Fitting an antibody to a polar patch on an ArsR regulator

How does an antibody grip a surface that is already comfortable in water? This site on an ArsR family transcriptional regulator from Bacillus mixes acids, amides and an arginine with a few hydrophobic side chains. Burying polar groups costs them their water, so a binder must offer something in return.

The target: MLNDNVIKFKALADETRLKILYEISQNNRLCVSDLQEIFKMPQSKMSYHLKLLLSSKIITKHNQAQWSFYEVNHEEIKKLVSPAVYEMLIKRAVESK

The starting antibody variable domains: VH: QVQLQESGPGLVKPSETLSLTCTVSGFSLTNAFQHWVRQAPGKGLEWLGVIDFDGNKYYNTPFTSRLTISVDTSKNQFSLKLSSVTAADTAVYYCARDFAQSFPHWGQGTLVTVSS VL: EIVLTQSPDFQSVTPKEKVTITCRASQSVDTDLHWYQQKPDQSPKLLIKHASTLESGIPSRFSGSGSGTDFTLTINSLEAEDAATYYCQQTYIIPTTFGQGTKLEIK

Predicted complex (target, then binder):
Amino acid sequence: MLNDNVIKFKALADETRLKILYEISQNNRLCVSDLQEIFKMPQSKMSYHLKLLLSSKIITKHNQAQWSFYEVNHEEIKKLVSPAVYEMLIKRAVESK
Amino acid sequence: QVQLQESGPGLVKPSETLSLTCTVSGFSLTNAFQHWVRQAPGKGLEWLGVIDFDGNKYYNTPFTSRLTISVDTSKNQFSLKLSSVTAADTAVYYCARDFAQSFPHWGQGTLVTVSS
Amino acid sequence: EIVLTQSPDFQSVTPKEKVTITCRASQSVDTDLHWYQQKPDQSPKLLIKHASTLESGIPSRFSGSGSGTDFTLTINSLEAEDAATYYCQQTYIIPTTFGQGTKLEIK
Repeated sequence: MLNDNVIKFKALADETRLKILYEISQNNRLCVSDLQEIFKMPQSKMSYHLKLLLSSKIITKHNQAQWSFYEVNHEEIKKLVSPAVYEMLIKRAVESK
Repeated sequence: QVQLQESGPGLVKPSETLSLTCTVSGFSLTNAFQHWVRQAPGKGLEWLGVIDFDGNKYYNTPFTSRLTISVDTSKNQFSLKLSSVTAADTAVYYCARDFAQSFPHWGQGTLVTVSS
Repeated sequence: EIVLTQSPDFQSVTPKEKVTITCRASQSVDTDLHWYQQKPDQSPKLLIKHASTLESGIPSRFSGSGSGTDFTLTINSLEAEDAATYYCQQTYIIPTTFGQGTKLEIK
């Protein structure tokens, strides 16, 4: 649906959300606490970004006991963007420093 | 930078309570999952439970009636209490820090012997 | 509970050989499987996270592969310092579980 794709592109049209997406992809699954540690960001601000990525189905949510973990929805991203853009978003090489 | 250190009595009598403390530095407990794992002499690793900074916890099934894990964020400390111990509870006890569900940081471990 | 079965339990190896250790899960754990090295009287050390990602500071001779139920840890050219016990761990389902361990010794 065109409307569904607009929602997905809007979710991706933010530098912070692209960085969050990349970090989740590099670590398989992350909870809010992991992301707060990486980004040094308050929980309410992190939860805002996660809600936008989740509602667009760019990421999915998995529960273990009382904890929630977020995972990249690779198939939805592959449907939305070219393989070259997908590689840029998800598989960017991590520089060794 | 991230460091964990277990401390507590090395000898505990049967039927008493084993009590250990894990002191942490190099990260904030307010964003941390802390795990306890033990290893009986010559045996493998056994996961005991986990606690987050809010005090939410989950205990491995065999320990639900005997295990208490707690956090004191003002002291950067995690605590473990295991009640009604037997010789089967003799082990090296580790605390470990979770990041992205793997355990990149472990304490050095402390041996607790349960003996009459 | 997910049972992880490692193979072999024990292996005596010559330096510079390639070593392969396997871990089989009783049900799918996706890629939520990690590998640890433990030397005598030391705490476990994370080697490989999420099936195939090398932890920072770990030598590149270590690698991991697999998904679902079948996982492999490979040491491409064994060094004497790699004599240790190796454990796999799954974190897909709580409670997290460890394999029984694989002990590597140097011939």

All structures and binding outcomes here are computed, and none has been measured. Numbering runs sequentially along each chain. Antibody residues are marked heavy or light, and unmarked residues are the target's. Each mutant is compared with the parent, the best design so far.

What do heavy Q101→D and light I94→L do? The glutamine hydrogen-bonds to target Q64 and lies against F69, while the isoleucine touches A65.

Prediction: Binding is greatly reduced, with no reliable bound structure. A shorter, charged aspartate may fail to reach the glutamine's partners, though either mutation could be responsible.

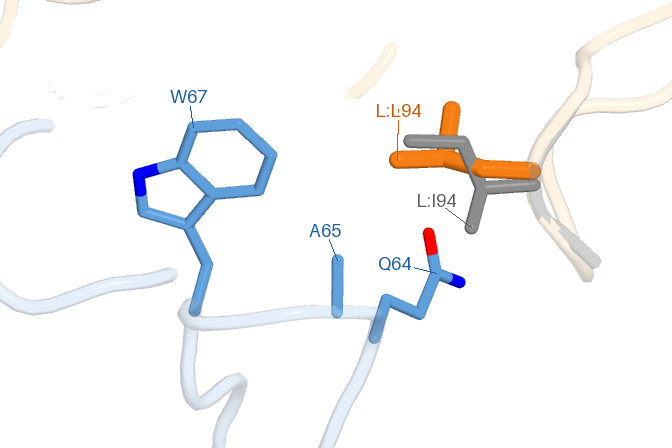
Light I94→L on the parent's pose near Q64, A65 and W67, with the old side chain gray, the new orange and the target blue. In every panel, a dashed line is a polar contact in that particular model; only those that persist from model to model count as bonds in the text.

Is there room for heavy A100→Y and light I94→W? The alanine touches N27 and hydrogen-bonds to D34 through its backbone. The isoleucine meets A65.

Prediction: The pair is severely damaging, and the antibody finds no clear placement. Large rings probably crowd one or both positions.

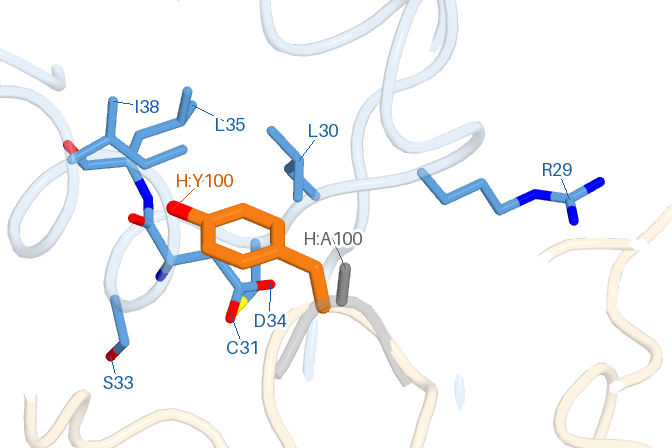
Heavy A100→Y on the parent's pose near L30, C31 and D34.

What about heavy Y58→W with light T31→Q? The tyrosine rests on A65 and W67, and the threonine hydrogen-bonds to N28.

Prediction: The complex is strongly destabilized and its geometry uncertain. Both replacements are larger and may disturb a close fit.

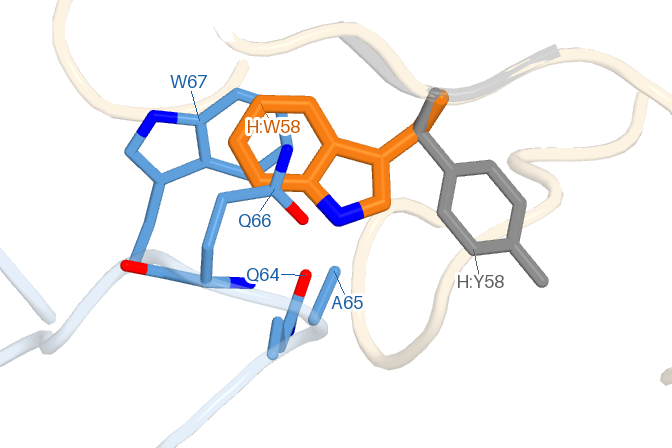
Heavy Y58→W on the parent's pose near A65 and W67.

How do heavy D52→Y and heavy Y58→M fare? Both original residues press against target W67, and the aspartate also hydrogen-bonds to it.

Prediction: Binding falls sharply, leaving no dependable pose. The tryptophan plausibly loses both a well-placed hydrogen-bond acceptor and an aromatic neighbor.

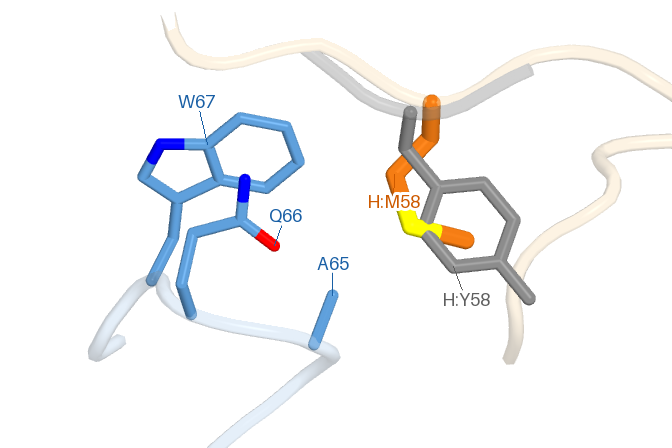
Heavy Y58→M beside A65, Q66 and W67.

What follows from heavy F99→T and light Y92→T? The phenylalanine covers D34, E37 and I38 on a target helix. The tyrosine lies against R29, its backbone bonding to Q64.

Prediction: These mutations are highly damaging, and no convincing complex emerges. Threonine likely cannot replace the broad face of a ring.

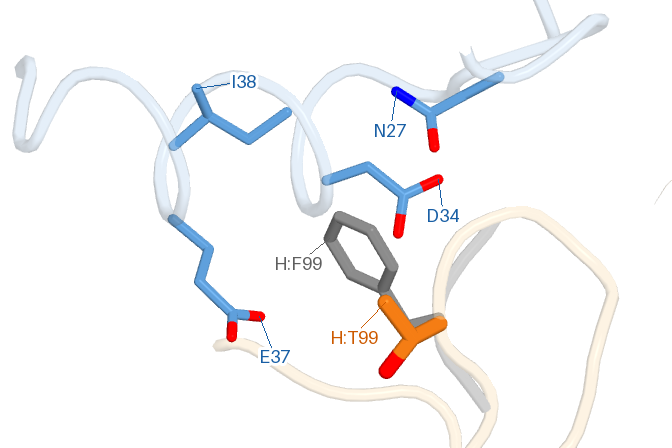
Heavy F99→T on the parent's pose near D34, E37 and I38.

Can heavy F99→V and light I94→P serve, where the parent touches that helix and A65, respectively?

Prediction: Binding is much reduced, with no settled pose. Valine may cover too little helix, and proline may reshape the light-chain loop.

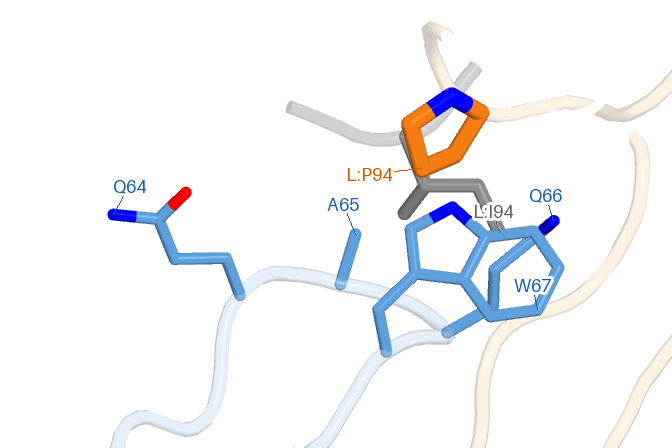
Light I94→P beside Q64, A65 and W67.

What happens with heavy N31→L and light P95→L? The asparagine grazes S33, Q36 and E37, while the proline has no lasting target contact.

Prediction: Together they strongly destabilize the complex, leaving its arrangement unclear. Contacts do not explain this, but the proline may hold its loop in shape.

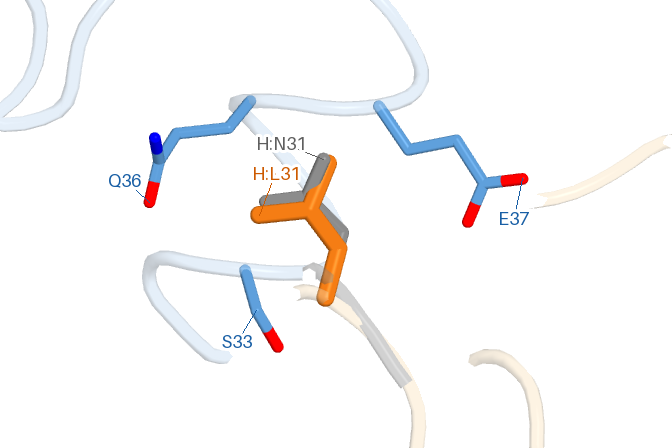
Heavy N31→L beside S33, Q36 and E37.

How does the site respond to heavy K57→F and heavy Y58→L? The lysine's backbone hydrogen-bonds to Q66, and the tyrosine spans A65 and W67.

Prediction: Binding is reduced. The Q66 bond survives, but leucine reaches only W67, and light T91 loses its backbone bond to Q64. Thinner coverage of this target segment may outweigh a new contact between heavy Q101 and R29.

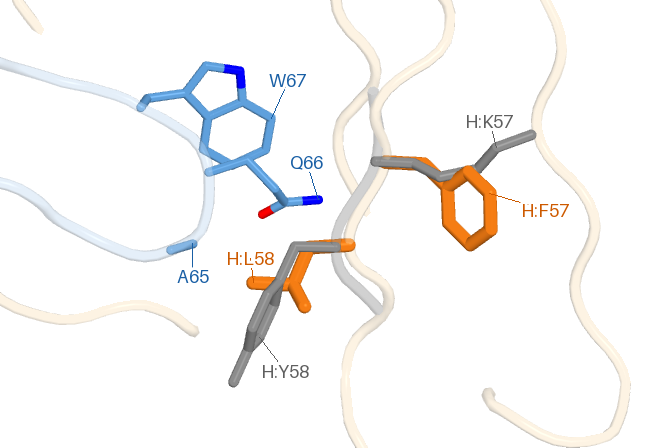
Heavy K57→F and Y58→L beside target A65, Q66 and W67.

What of heavy F53→G with heavy F99→L? The first ring makes no consistent target contact, while the second sits on the helix.

Prediction: The combination is very damaging and yields no trustworthy structure. Leucine may fit the helix poorly, and glycine may loosen its own loop.

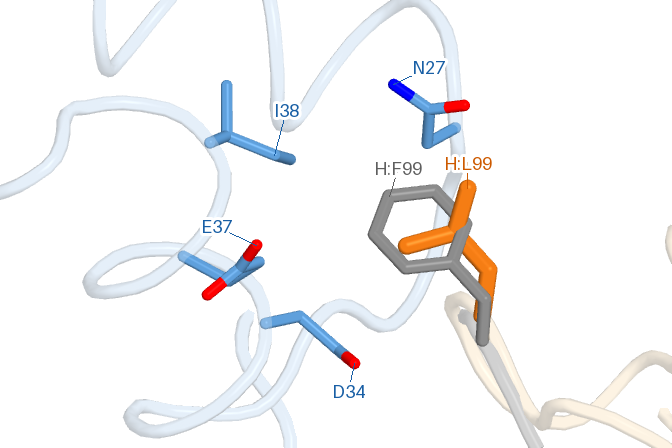
Heavy F99→L beside D34, E37 and I38.

Do light H50→D and light T91→N suit the site? The histidine touches N27 and N28 and hydrogen-bonds to the N27 backbone. The threonine's backbone bonds to Q64.

Prediction: Binding drops steeply, and the pose is unresolved. Aspartate lacks histidine's ring and cannot donate a side-chain hydrogen bond, which may contribute.

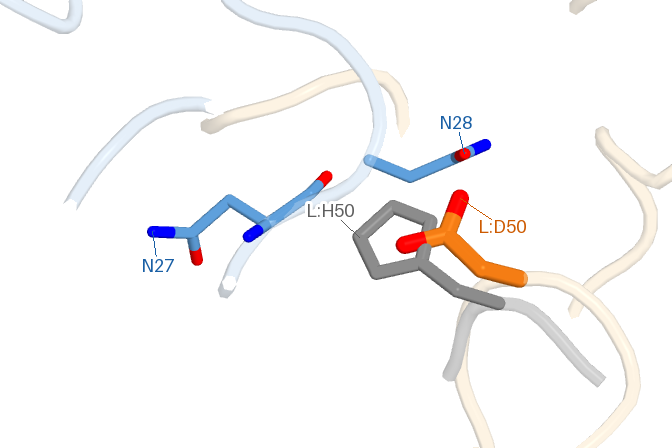
Light H50→D beside N27 and N28.

Where do heavy D52→M and heavy F99→I lead? These positions supply the hydrogen bond to W67 and the ring on the helix.

Prediction: The complex is greatly destabilized, with no reliable contacts to inspect. Methionine is a poor hydrogen-bond acceptor and isoleucine is not flat, so both patches may suffer.

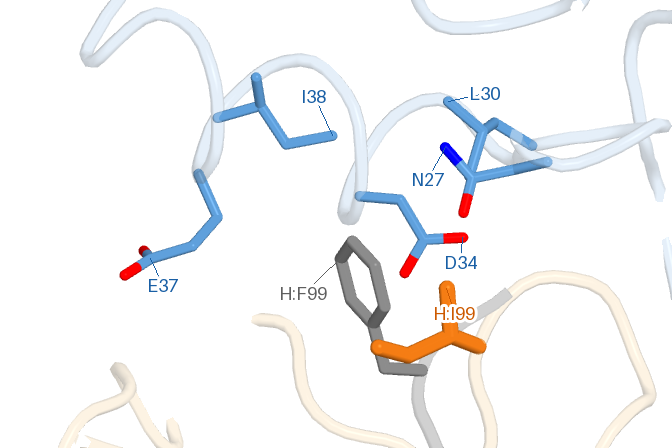
Heavy F99→I beside D34, E37 and I38.

What comes of light D30→P and light I93→F? The aspartate forms a salt bridge with R29 but also sits near negatively charged E71. The isoleucine brushes Q64.

Prediction: The pair is advantageous, and this mutant becomes the parent. Proline makes no steady contact, phenylalanine still only brushes Q64, and heavy F33 gains contact with S33. Relieving repulsion or stiffening the loop may repay the lost salt bridge, though the two mutations' effects cannot be separated.

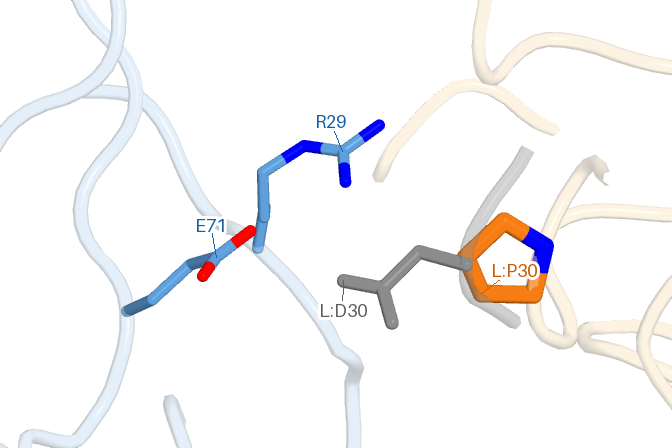
Light D30→P beside R29 and E71.

How do heavy N31→L and heavy K57→T affect this parent? The asparagine now rests on S33, and the lysine's backbone bonds to Q66.

Prediction: They are tolerated, with binding essentially unchanged, and the parent stays. Leucine meets Q36, threonine keeps the backbone bond, and heavy F33 trades S33 for F69. These exchanges seem to balance.

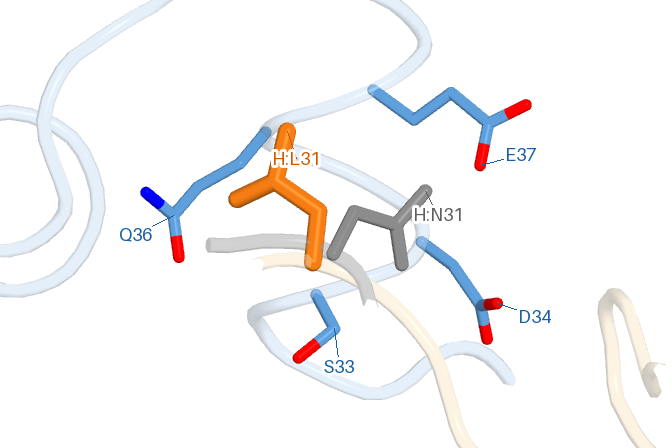
Heavy N31→L beside S33, D34, Q36 and E37.

What if heavy N31→L comes with heavy F99→L? In the parent, the asparagine touches S33 and the phenylalanine touches D34 and I38.

Prediction: Binding is drastically reduced. Heavy L31 meets D34 and E37, but heavy L99 has no stable hold on the target, and heavy Q101 loses its bond to Q64. Since heavy N31→L is tolerated in the previous mutant, the missing ring is the likelier cause.

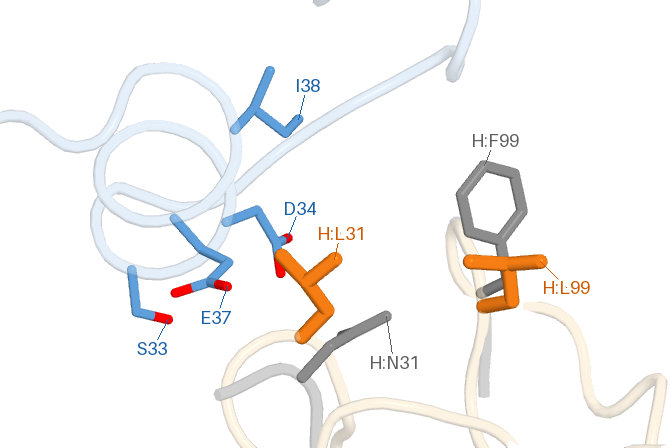
Heavy N31→L and F99→L near target D34, E37 and I38, with the parent laid onto the new pose.

How about light Y92→W and light I94→N? The tyrosine lies against R29 and bonds through its backbone to Q64, which the isoleucine now touches too.

Prediction: The mutations destabilize the complex. Tryptophan keeps the R29 contact, but asparagine only skims Q64 and A65. Light T91 redirects its backbone bond from Q64 to R29, while light W92 and heavy Q101 also lose their bonds to Q64, a likely source of the decline.

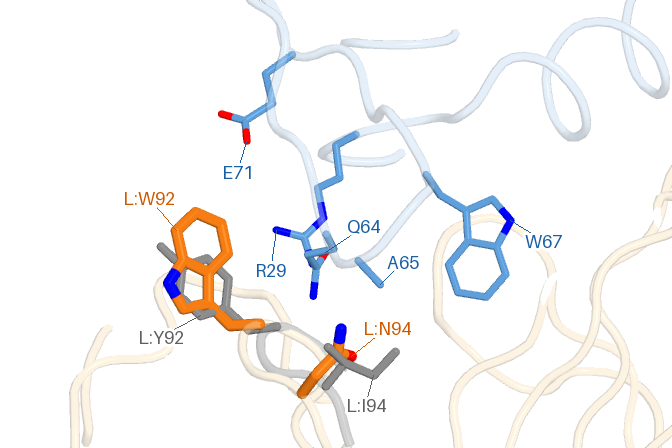
Light Y92→W and I94→N beside target R29, Q64 and A65.

What do heavy S28→D and heavy N31→L bring? The serine has no regular target partner, and the asparagine contacts S33.

Prediction: Binding is improved, and both mutations are carried forward. Leucine spreads across S33, Q36 and E37, although heavy F33 leaves S33 and heavy N56 leaves Q66. Broader helix coverage may help, but earlier mutants with this leucine show no gain. The aspartate, despite making no steady contact, may contribute indirectly.

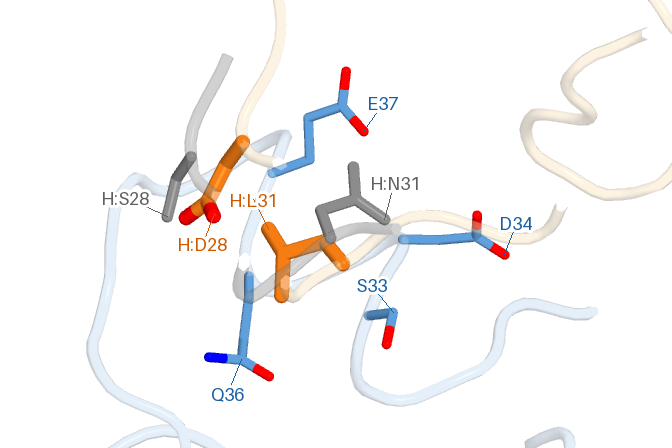
Heavy S28→D and N31→L with target S33, Q36 and E37.

What is the effect of heavy K57→T with light I94→M? The lysine's backbone bonds to Q66, and the isoleucine now only grazes Q64, A65 and W67.

Prediction: This pair is damaging, so the parent stays. The Q66 bond persists and methionine settles against Q64, but heavy Q101 loses its bond to Q64 and light Y92 lifts off R29. Methionine may gain its contact at its neighbors' expense.

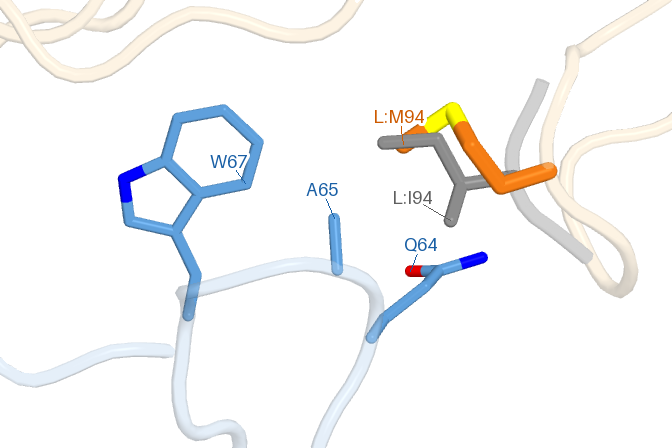
Light I94→M beside Q64, A65 and W67.

The best design overall carries light D30→P, light I93→F, heavy S28→D and heavy N31→L. Its predicted binding is greatly improved over the start, and its interface is modelled with moderate confidence.

Its sequence: VH: QVQLQESGPGLVKPSETLSLTCTVSGFDLTLAFQHWVRQAPGKGLEWLGVIDFDGNKYYNTPFTSRLTISVDTSKNQFSLKLSSVTAADTAVYYCARDFAQSFPHWGQGTLVTVSS VL: EIVLTQSPDFQSVTPKEKVTITCRASQSVPTDLHWYQQKPDQSPKLLIKHASTLESGIPSRFSGSGSGTDFTLTINSLEAEDAATYYCQQTYFIPTTFGQGTKLEIK

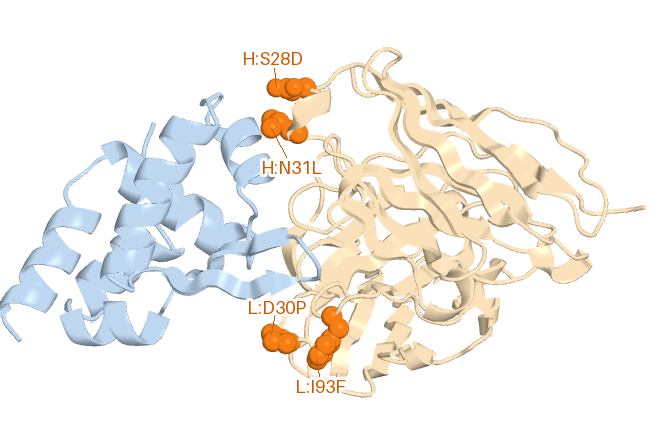
The final complex, with the target pale blue, the antibody pale orange and mutated side chains as orange spheres.

The predictions favor an aromatic ring at heavy 99 against the helix bearing D34, E37 and I38. Every mutant with threonine, valine, leucine or isoleucine there fares far worse, although each carries a second mutation. They also favor surrounding W67 with heavy F33, heavy Y58 and a hydrogen-bond acceptor at heavy D52. The polar contacts appear worth preserving: heavy Q101 and the backbones of light T91 and light Y92 hold Q64, while light T31, light D32 and light H50 engage N27 through R29.

The predicted gains come at the edges, from light P30 paired with light F93, which removes an acid near E71, and from heavy L31 on the helix paired with heavy D28. The predictions argue against adding bulk at heavy A100, replacing light I94 or light P95, and giving up hydrogen bonds to Q64, though these cautions also rest on paired mutations.